# Mutating a helical minibinder against a bacterial response regulator domain

The target is a bacterial protein containing a response regulatory domain, a fold typical of two-component signalling.

Target sequence: MEKKQAPLHALVLDADPALSRRVAHSLSEKDYMVVTASSKEEALNMLKAQSIQLAVLGNPTKDGSCFDLLKDFVKTSPLTSLILISDAPGKEIHEKAEGFGILGHVSRSYSPEEIQKLLEKFERINQLL

Starting binder, 63 residues: MFERIEELIARGMSESDRDIVMFFRRMLRELLREAKEDGGDEEQLIEVAVEFRKFLNYIIDRL

The predicted pose of the binder on its target:
Amino acid sequence: MEKKQAPLHALVLDADPALSRRVAHSLSEKDYMVVTASSKEEALNMLKAQSIQLAVLGNPTKDGSCFDLLKDFVKTSPLTSLILISDAPGKEIHEKAEGFGILGHVSRSYSPEEIQKLLEKFERINQLL
Amino acid sequence: MFERIEELIARGMSESDRDIVMFFRRMLRELLREAKEDGGDEEQLIEVAVEFRKFLNYIIDRL
Repeated sequence: MEKKQAPLHALVLDADPALSRRVAHSLSEKDYMVVTASSKEEALNMLKAQSIQLAVLGNPTKDGSCFDLLKDFVKTSPLTSLILISDAPGKEIHEKAEGFGILGHVSRSYSPEEIQKLLEKFERINQLL
Repeated sequence: MFERIEELIARGMSESDRDIVMFFRRMLRELLREAKEDGGDEEQLIEVAVEFRKFLNYIIDRL
């Protein structure tokens, strides 16, 4: 390369290192370039420092809520698509997250099929950006 | 980029939807530039970004 067609860059944020590694592995299997953050501040700095097209957002602290991340992520990188990893009930996700235009959500025990479906949607949305 | 948009039109995205996407992209890029230059309207940036994301979801969910 020869420059490949632009690889997609993803950021993963969750306070649990095991979940972060699992999500990063899932994305790497789909040829994404993945960075992981262990705090909200680290993740926002990464968004400012590099071109990231997808952010997969779990809990920012052991007791924190992914919903508290949304305004700052939209403000900091308005073109980055957002996937939430949350075990919150669907009604709560609808009330707290869908108004920010998230791409979608999966549970913390997501299946490969669930994440693949969201990544296919992301790639179609990214074509419009 | 042109080729990708034309593929979506072929699958049912209307020319009106395409025009709205292009308008949002331009407006959002201008607002983002202004925000980085310390003169931007943060509230307007967030509002436009949210509406663009919702519109993109609406389009893609119907394809």

The site spans the target's Lys71 to Ser81, the stretch from Gly99 to Ile102, and the C-terminal region from Lys121 to Leu129. Binder helix 3 lies across all three, with helices 1 and 2 alongside. Below, residues numbered up to 63 are the binder's, and higher numbers are the target's.

All structures and binding outcomes here are computed, with no experiments behind them. Each variant is built on and compared with the reference, meaning the best design so far.

## Helix 3 and its flanking contacts

Under the R4E, L8I and R53Q variant, interaction with the target is predicted to be strongly disfavoured. In the reference, Arg4 rests on Gln127, Leu8 rests on Leu128, and Arg53 hydrogen-bonds to the backbone of Pro78 and Thr80. The variant has no reliable pose, so the loss can't be traced to one mutation.

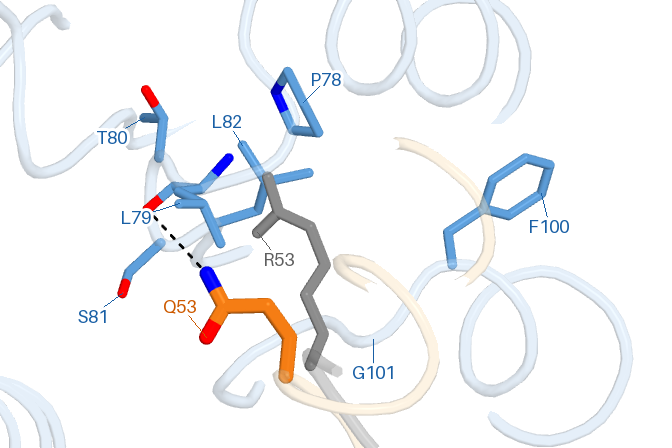
R53Q near Pro78, Thr80 and Gly101, with the old side chain gray, the new one orange and target residues blue. Here and below, any dashes link polar atoms that lie close in one sampled model; the text counts only contacts that most of the models share.

Computed against the reference, L32F with E42D is negative for binding. Phe32 still meets Pro78, and Asp42 keeps the salt bridge to Lys75. Farther away, Arg4 and Leu8 leave the target and Asn57 loses its hydrogen bond to Lys121, perhaps because a bulkier ring or a shorter acid shifts the binder.

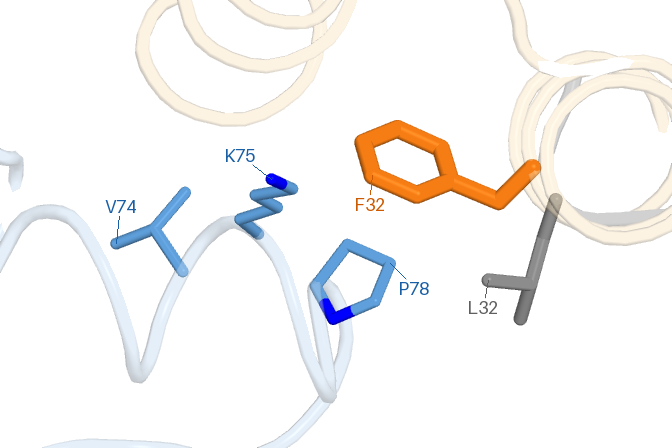
L32F beside Val74, Lys75 and Pro78.

Put simply, I46D with K54S should make the binder stick much less tightly. Ile46 lies against Lys71 and Lys75, and Lys54 against Gly99, but the variant finds no dependable placement. An acid near lysines sounds attractive, yet their long stems also offer nonpolar surface, which isoleucine may cover better.

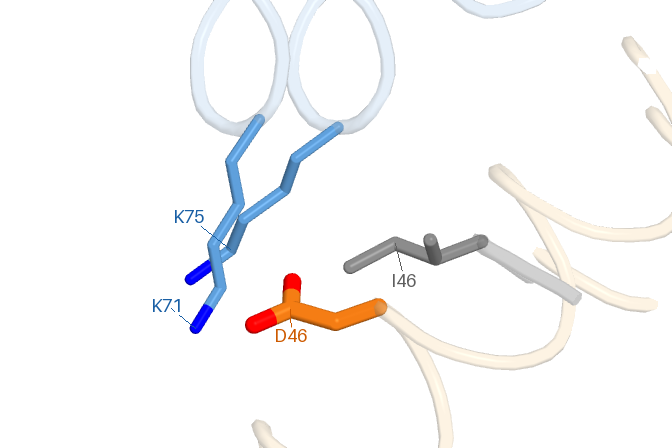
I46D beside Lys71 and Lys75.

Against the reference, M1L with L56F likely loses on binding by a wide margin. Met1 touches Leu129, while Leu56 nestles among Ile125, Leu128 and Leu129. No convincing complex emerges. A rigid ring may fit that cluster poorly, though M1L could contribute.

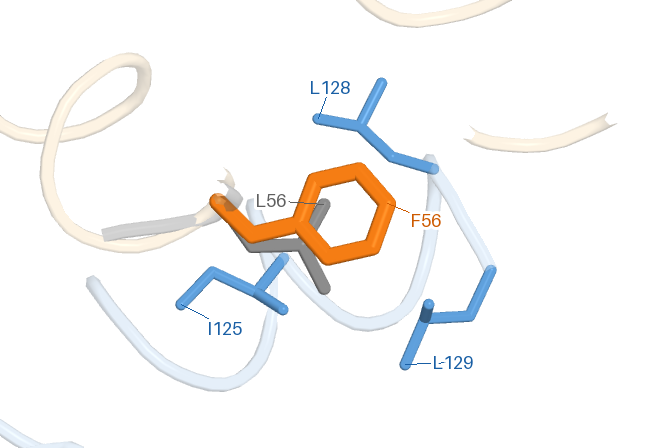
L56F among Ile125, Leu128 and Leu129.

For the binder carrying L28V and R53Y, predicted association is heavily disfavoured, and the pose is uncertain. Valine may fall short of Leu79, which Leu28 reaches. Tyrosine also lacks the flexible, charged tip that Arg53 offers the Pro78 and Thr80 backbone.

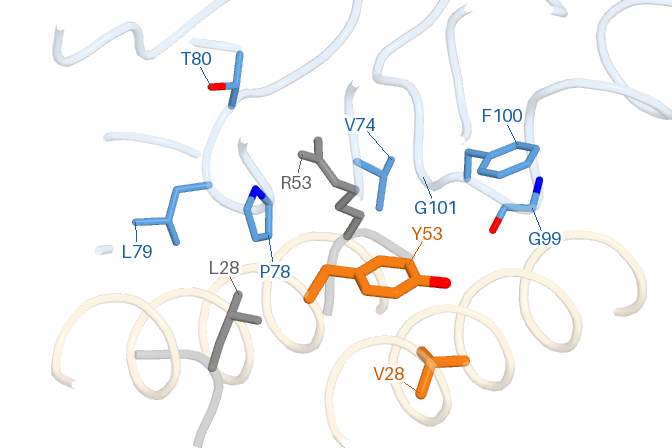
R53Y and L28V near Pro78, Leu79, Thr80 and Gly101.

In terms of predicted binding, R53Q, N57I and D61Q together are neither a gain nor a loss, and the reference stays. Gln53 keeps the backbone bond to Pro78 but drops Thr80. Ile57 trades asparagine's hydrogen bonds to Ile102 and Lys121 for packing on Lys121, and Gln61 gives up the salt bridge to that lysine. New packing by Leu45, Ile59 and Ile60 may compensate. Evidently R53Q can be tolerated in some combinations.

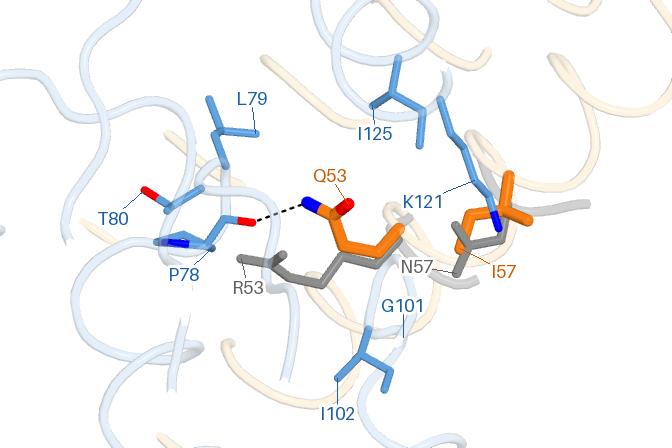
R53Q and N57I near Pro78, Thr80, Ile102 and Lys121.

Under the F2R, A49T and I60V variant, interaction is predicted to be favoured, and this becomes the reference. Position 2 has no steady target contact before or after. Thr49, larger than alanine, reaches Val74 as well as Pro78, while Val60 keeps Arg124 and Ile125 but releases Leu128. Arg53 gains hydrogen bonds to Ser81 and the Leu79 backbone. A closer fit around Pro78 is plausible, but no mutation is isolated.

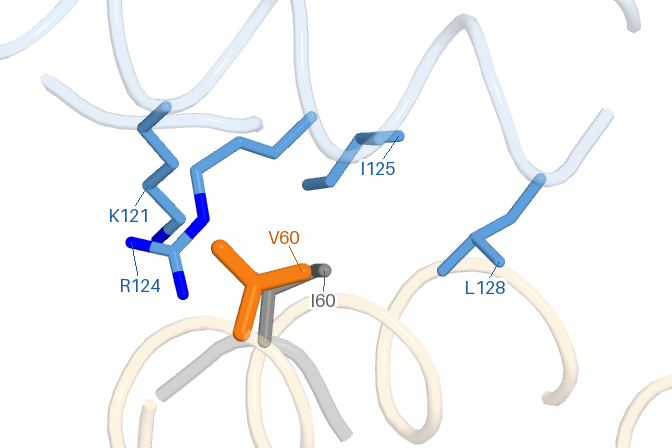
I60V near Arg124, Ile125 and Leu128.

## Around the Pro78 loop and Lys121

The computed outcome for L32M with N57K is negative for binding. Met32 keeps Pro78 but loses Leu79. Lys57 still bonds to the Ile102 backbone, yet no longer engages Lys121, possibly because the like charges repel. Arg53 also loses its bonds to Leu79 and Ser81.

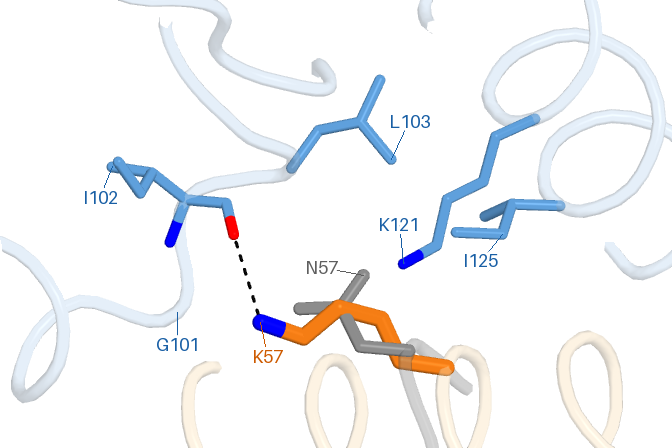
N57K near Ile102 and Lys121.

L32S with F52Y is expected to make the binder stick less tightly. Small, polar Ser32 touches Pro78 but not Leu79, and Tyr52 meets Leu79 where Phe52 met Leu129. Arg25 and Leu28 pick up contacts, while Arg53 lets go of Leu79 and Ser81. Added hydroxyls may suit this nonpolar patch poorly.

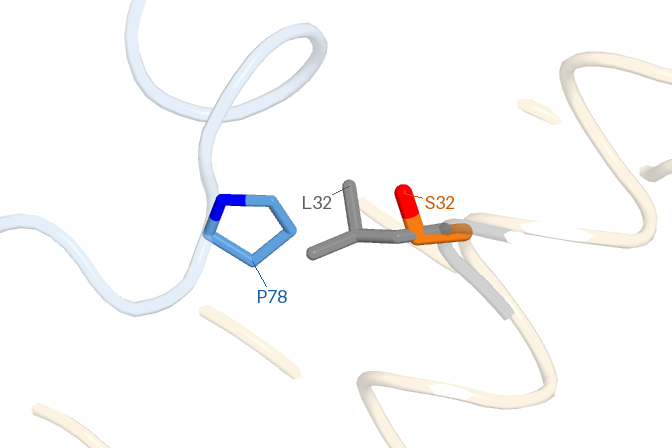
L32S beside Pro78, with the old binder laid onto the new pose.

Against the reference, R4M, I46V and N57D likely lose heavily on binding. Met4 leaves Gln127, while Val46 retains Val74 and Lys75. Asp57 forms a salt bridge with Lys121 but loses the Ile102 backbone bond, plausibly because a carboxylate lacks asparagine's hydrogen-bond donor. A new salt bridge doesn't guarantee a better interface.

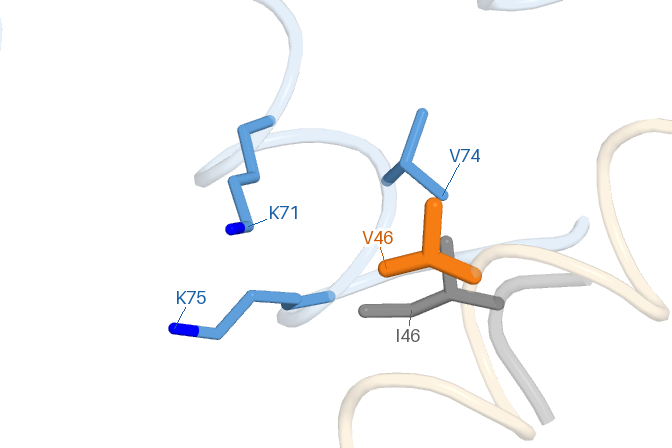
I46V beside Lys71, Val74 and Lys75.

For the binder carrying L8H, E42Y and L63K, modelled association is disfavoured. Tyr42 lies against Lys75 as glutamate did, but His8 leaves Leu128 and Lys63 leaves Arg124. Leu32 and Leu56 also lose Leu79 and Leu129, respectively. Thinner nonpolar coverage is a reasonable explanation.

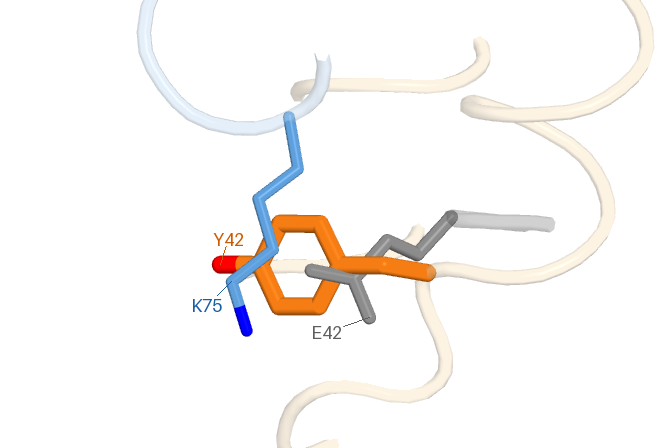
E42Y beside Lys75.

In terms of predicted binding, R11A with N57Q is a step backward. Ala11 removes a positive charge near Arg124, and Gln57 preserves asparagine's contacts with Ile102 and Lys121, so the local changes don't explain the result. Elsewhere some packing on Leu79, Ser81 and Gly99 is lost or changes hands, suggesting that the binder resettles.

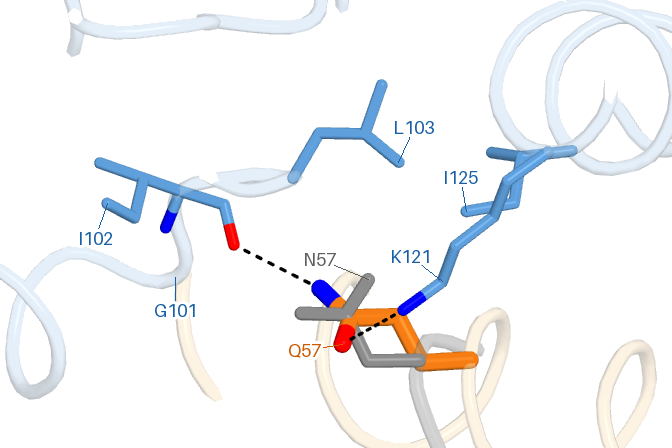
N57Q near Ile102, Leu103 and Lys121.

With L8M, L32K and D61F, interaction is predicted to be strongly disfavoured. Met8 loses Leu128, and Phe61 forfeits the Lys121 salt bridge without finding another partner. Lys32 bonds to the Thr76 backbone and keeps Pro78, but abandons Leu79. Arg53 shifts from Leu79 and Ser81 toward Ser77 and Leu82. The new polar contacts apparently don't cover these losses.

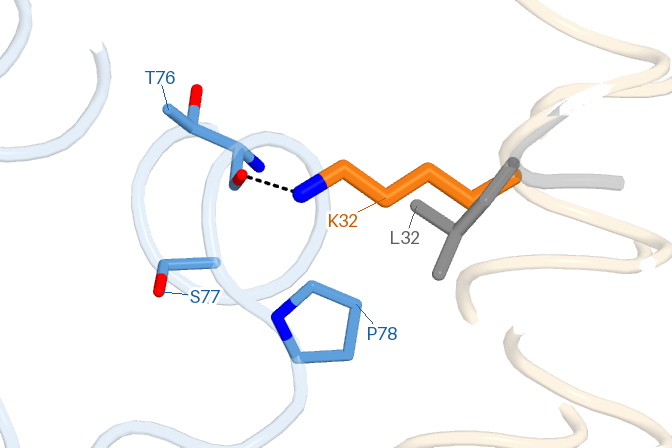
L32K near Thr76, Ser77 and Pro78, with the old binder laid onto the new pose.

## Helices 1 and 2 and the target's C-terminus

Computed against the reference, R4I with R53K is positive for binding, and both mutations carry forward. Arg4 touched only Gln127, whereas Ile4 also packs against Arg124 and Leu128, and Glu7 now forms a salt bridge with Arg124. Lys53 gives up Ser81, bonds to the Pro78 and Thr80 backbone, and lies against Leu79 and Leu129. Isoleucine may help helix 1 settle while lysine links the loop to the C-terminus, though their shares can't be separated.

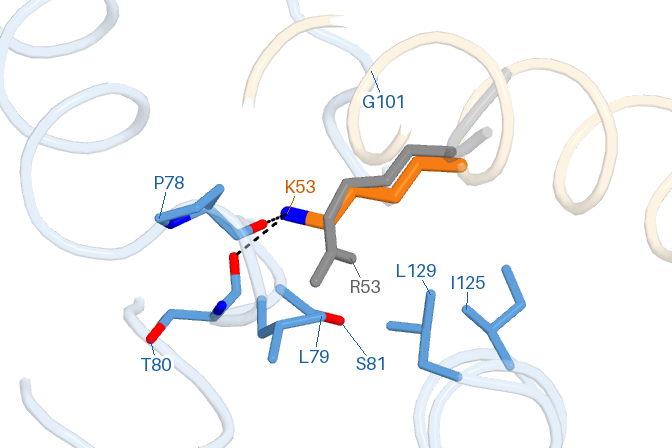
R53K near Pro78, Leu79, Thr80 and Leu129.

Put simply, E6R, R25K and L32H should loosen the binder's grip. Position 6 stays off the target. Lys25 bonds to the backbone of Leu129 instead of Leu128, and His32 leaves Leu79 for Thr76 and Pro78. Ile4 loses its target contacts, which a regained salt bridge between Glu42 and Lys75 apparently can't offset.

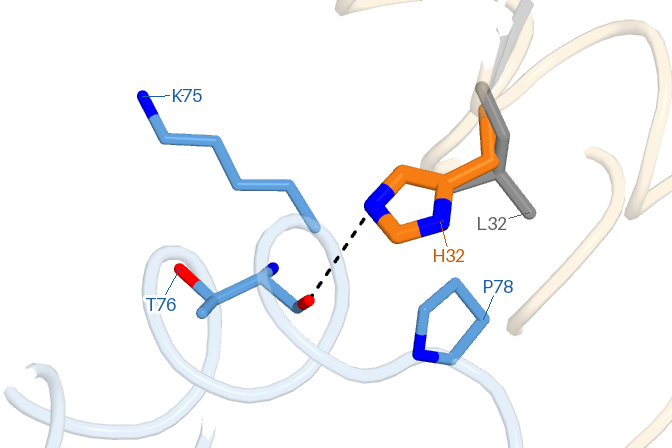
L32H near Lys75, Thr76 and Pro78, with the old binder laid onto the new pose.

F24M, R25K and D38E likely lose badly to the reference on binding. Positions 24 and 38 have no steady target contact in either design. Lys25 again switches from Leu128 to Leu129, while Ile4 and Ile5 leave Leu128 and Ile4 also leaves Arg124. Either that switch or altered packing within the binder could be displacing helix 1.

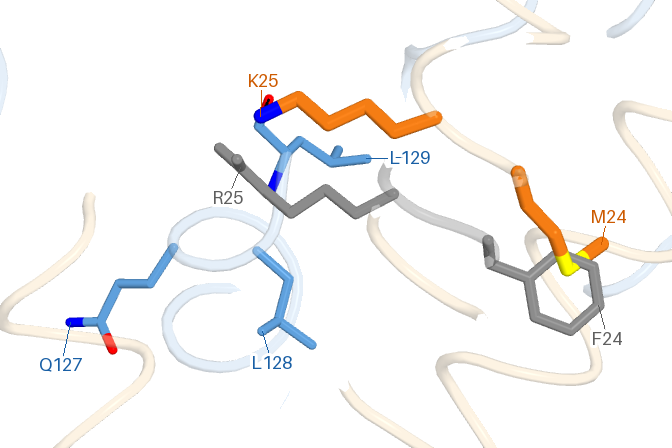
R25K and F24M, with the target's Gln127, Leu128 and Leu129.

For the binder carrying I9L and N57Q, predicted association falls far below the reference. Position 9 makes no steady target contact either way. Gln57 keeps the Ile102 bond but now merely packs against Lys121. Ile4 and Ile5 again slip off Leu128, so even conservative mutations may disturb how helix 1 sits.

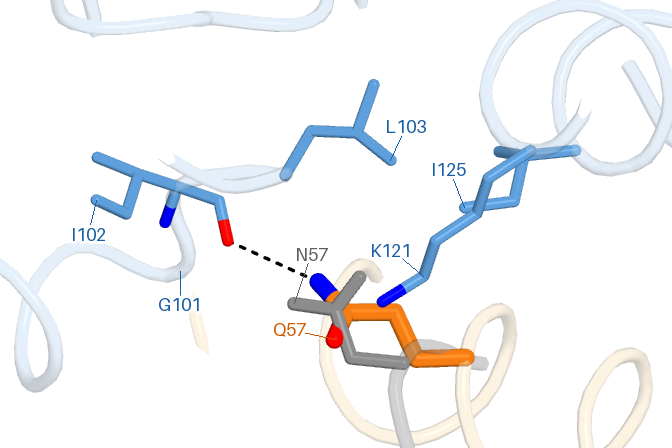
N57Q beside Gly101, Ile102 and Lys121.

In terms of modelled binding, I4V, R11A and L56K are a large step backward. The shorter Val4 retains only Gln127, and Ala11 again removes the charge near Arg124. Lys56 keeps Ile125 and Leu128 but loses Leu129, bringing a charge into a hydrophobic cluster, which is probably costly. Ile5, Glu7 and Arg25 also lose their holds on Leu128 or Arg124.

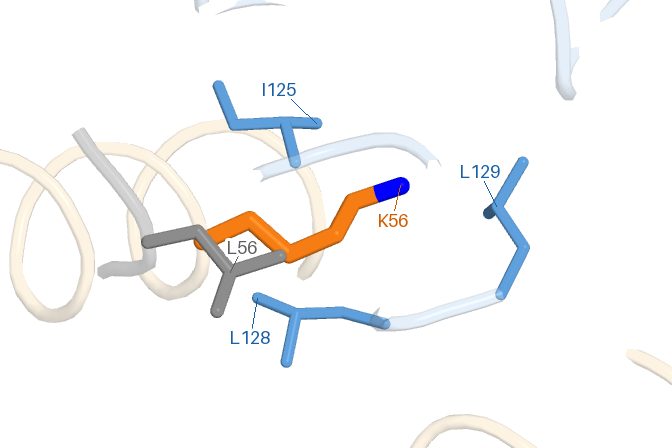
L56K among Ile125, Leu128 and Leu129.

## The interface as a whole

The best design carries F2R, R4I, A49T, R53K and I60V. Its modelled interface is confident, and its predicted binding is far better than the start's.

Final binder: MREIIEELIARGMSESDRDIVMFFRRMLRELLREAKEDGGDEEQLIEVTVEFKKFLNYIVDRL

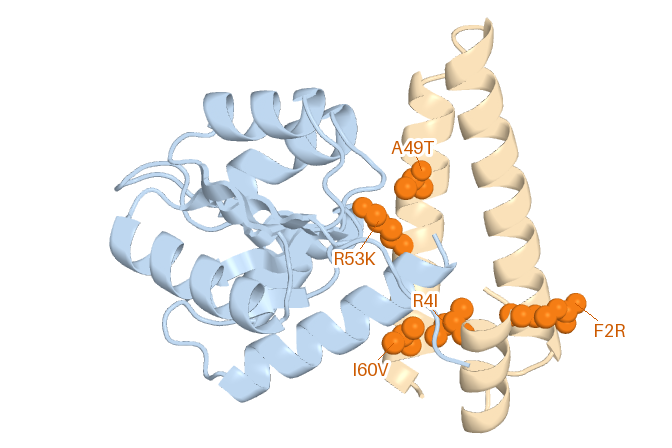
The final complex, with the target pale blue, the binder pale orange and side chains that differ from the start as orange spheres.

Mutations always come in groups here, so single-position preferences are inferences. The predictions favour nonpolar coverage of the target's C-terminus: Ile4 and Ile5 on Leu128, Phe52 on Leu128 and Leu129, and Leu56 on both of those and Ile125. Around Lys75, Pro78 and Leu79, they favour Leu28, Leu32, Ile46 and a modest side chain such as Thr49, with Val50 on Phe100.

The favoured polar contacts often reach the target's backbone. Lys53 bonds to Pro78 and Thr80, Asn57 to Ile102, Arg25 to Leu128 and Arg29 to Leu129. The acids Glu7 and Asp61 pair with Arg124 and Lys121, although one variant without Asn57 and Asp61 holds level.

The predictions argue against replacing Leu32, putting a ring or charge at 56, shortening Ile4 or Ile46, and changing Asn57 to lysine, aspartate or glutamine. Neither variant that removes Arg11 improves, despite its like charge near Arg124. Above all, they favour keeping helix 1 on Leu128 while helix 3 holds the Pro78 loop.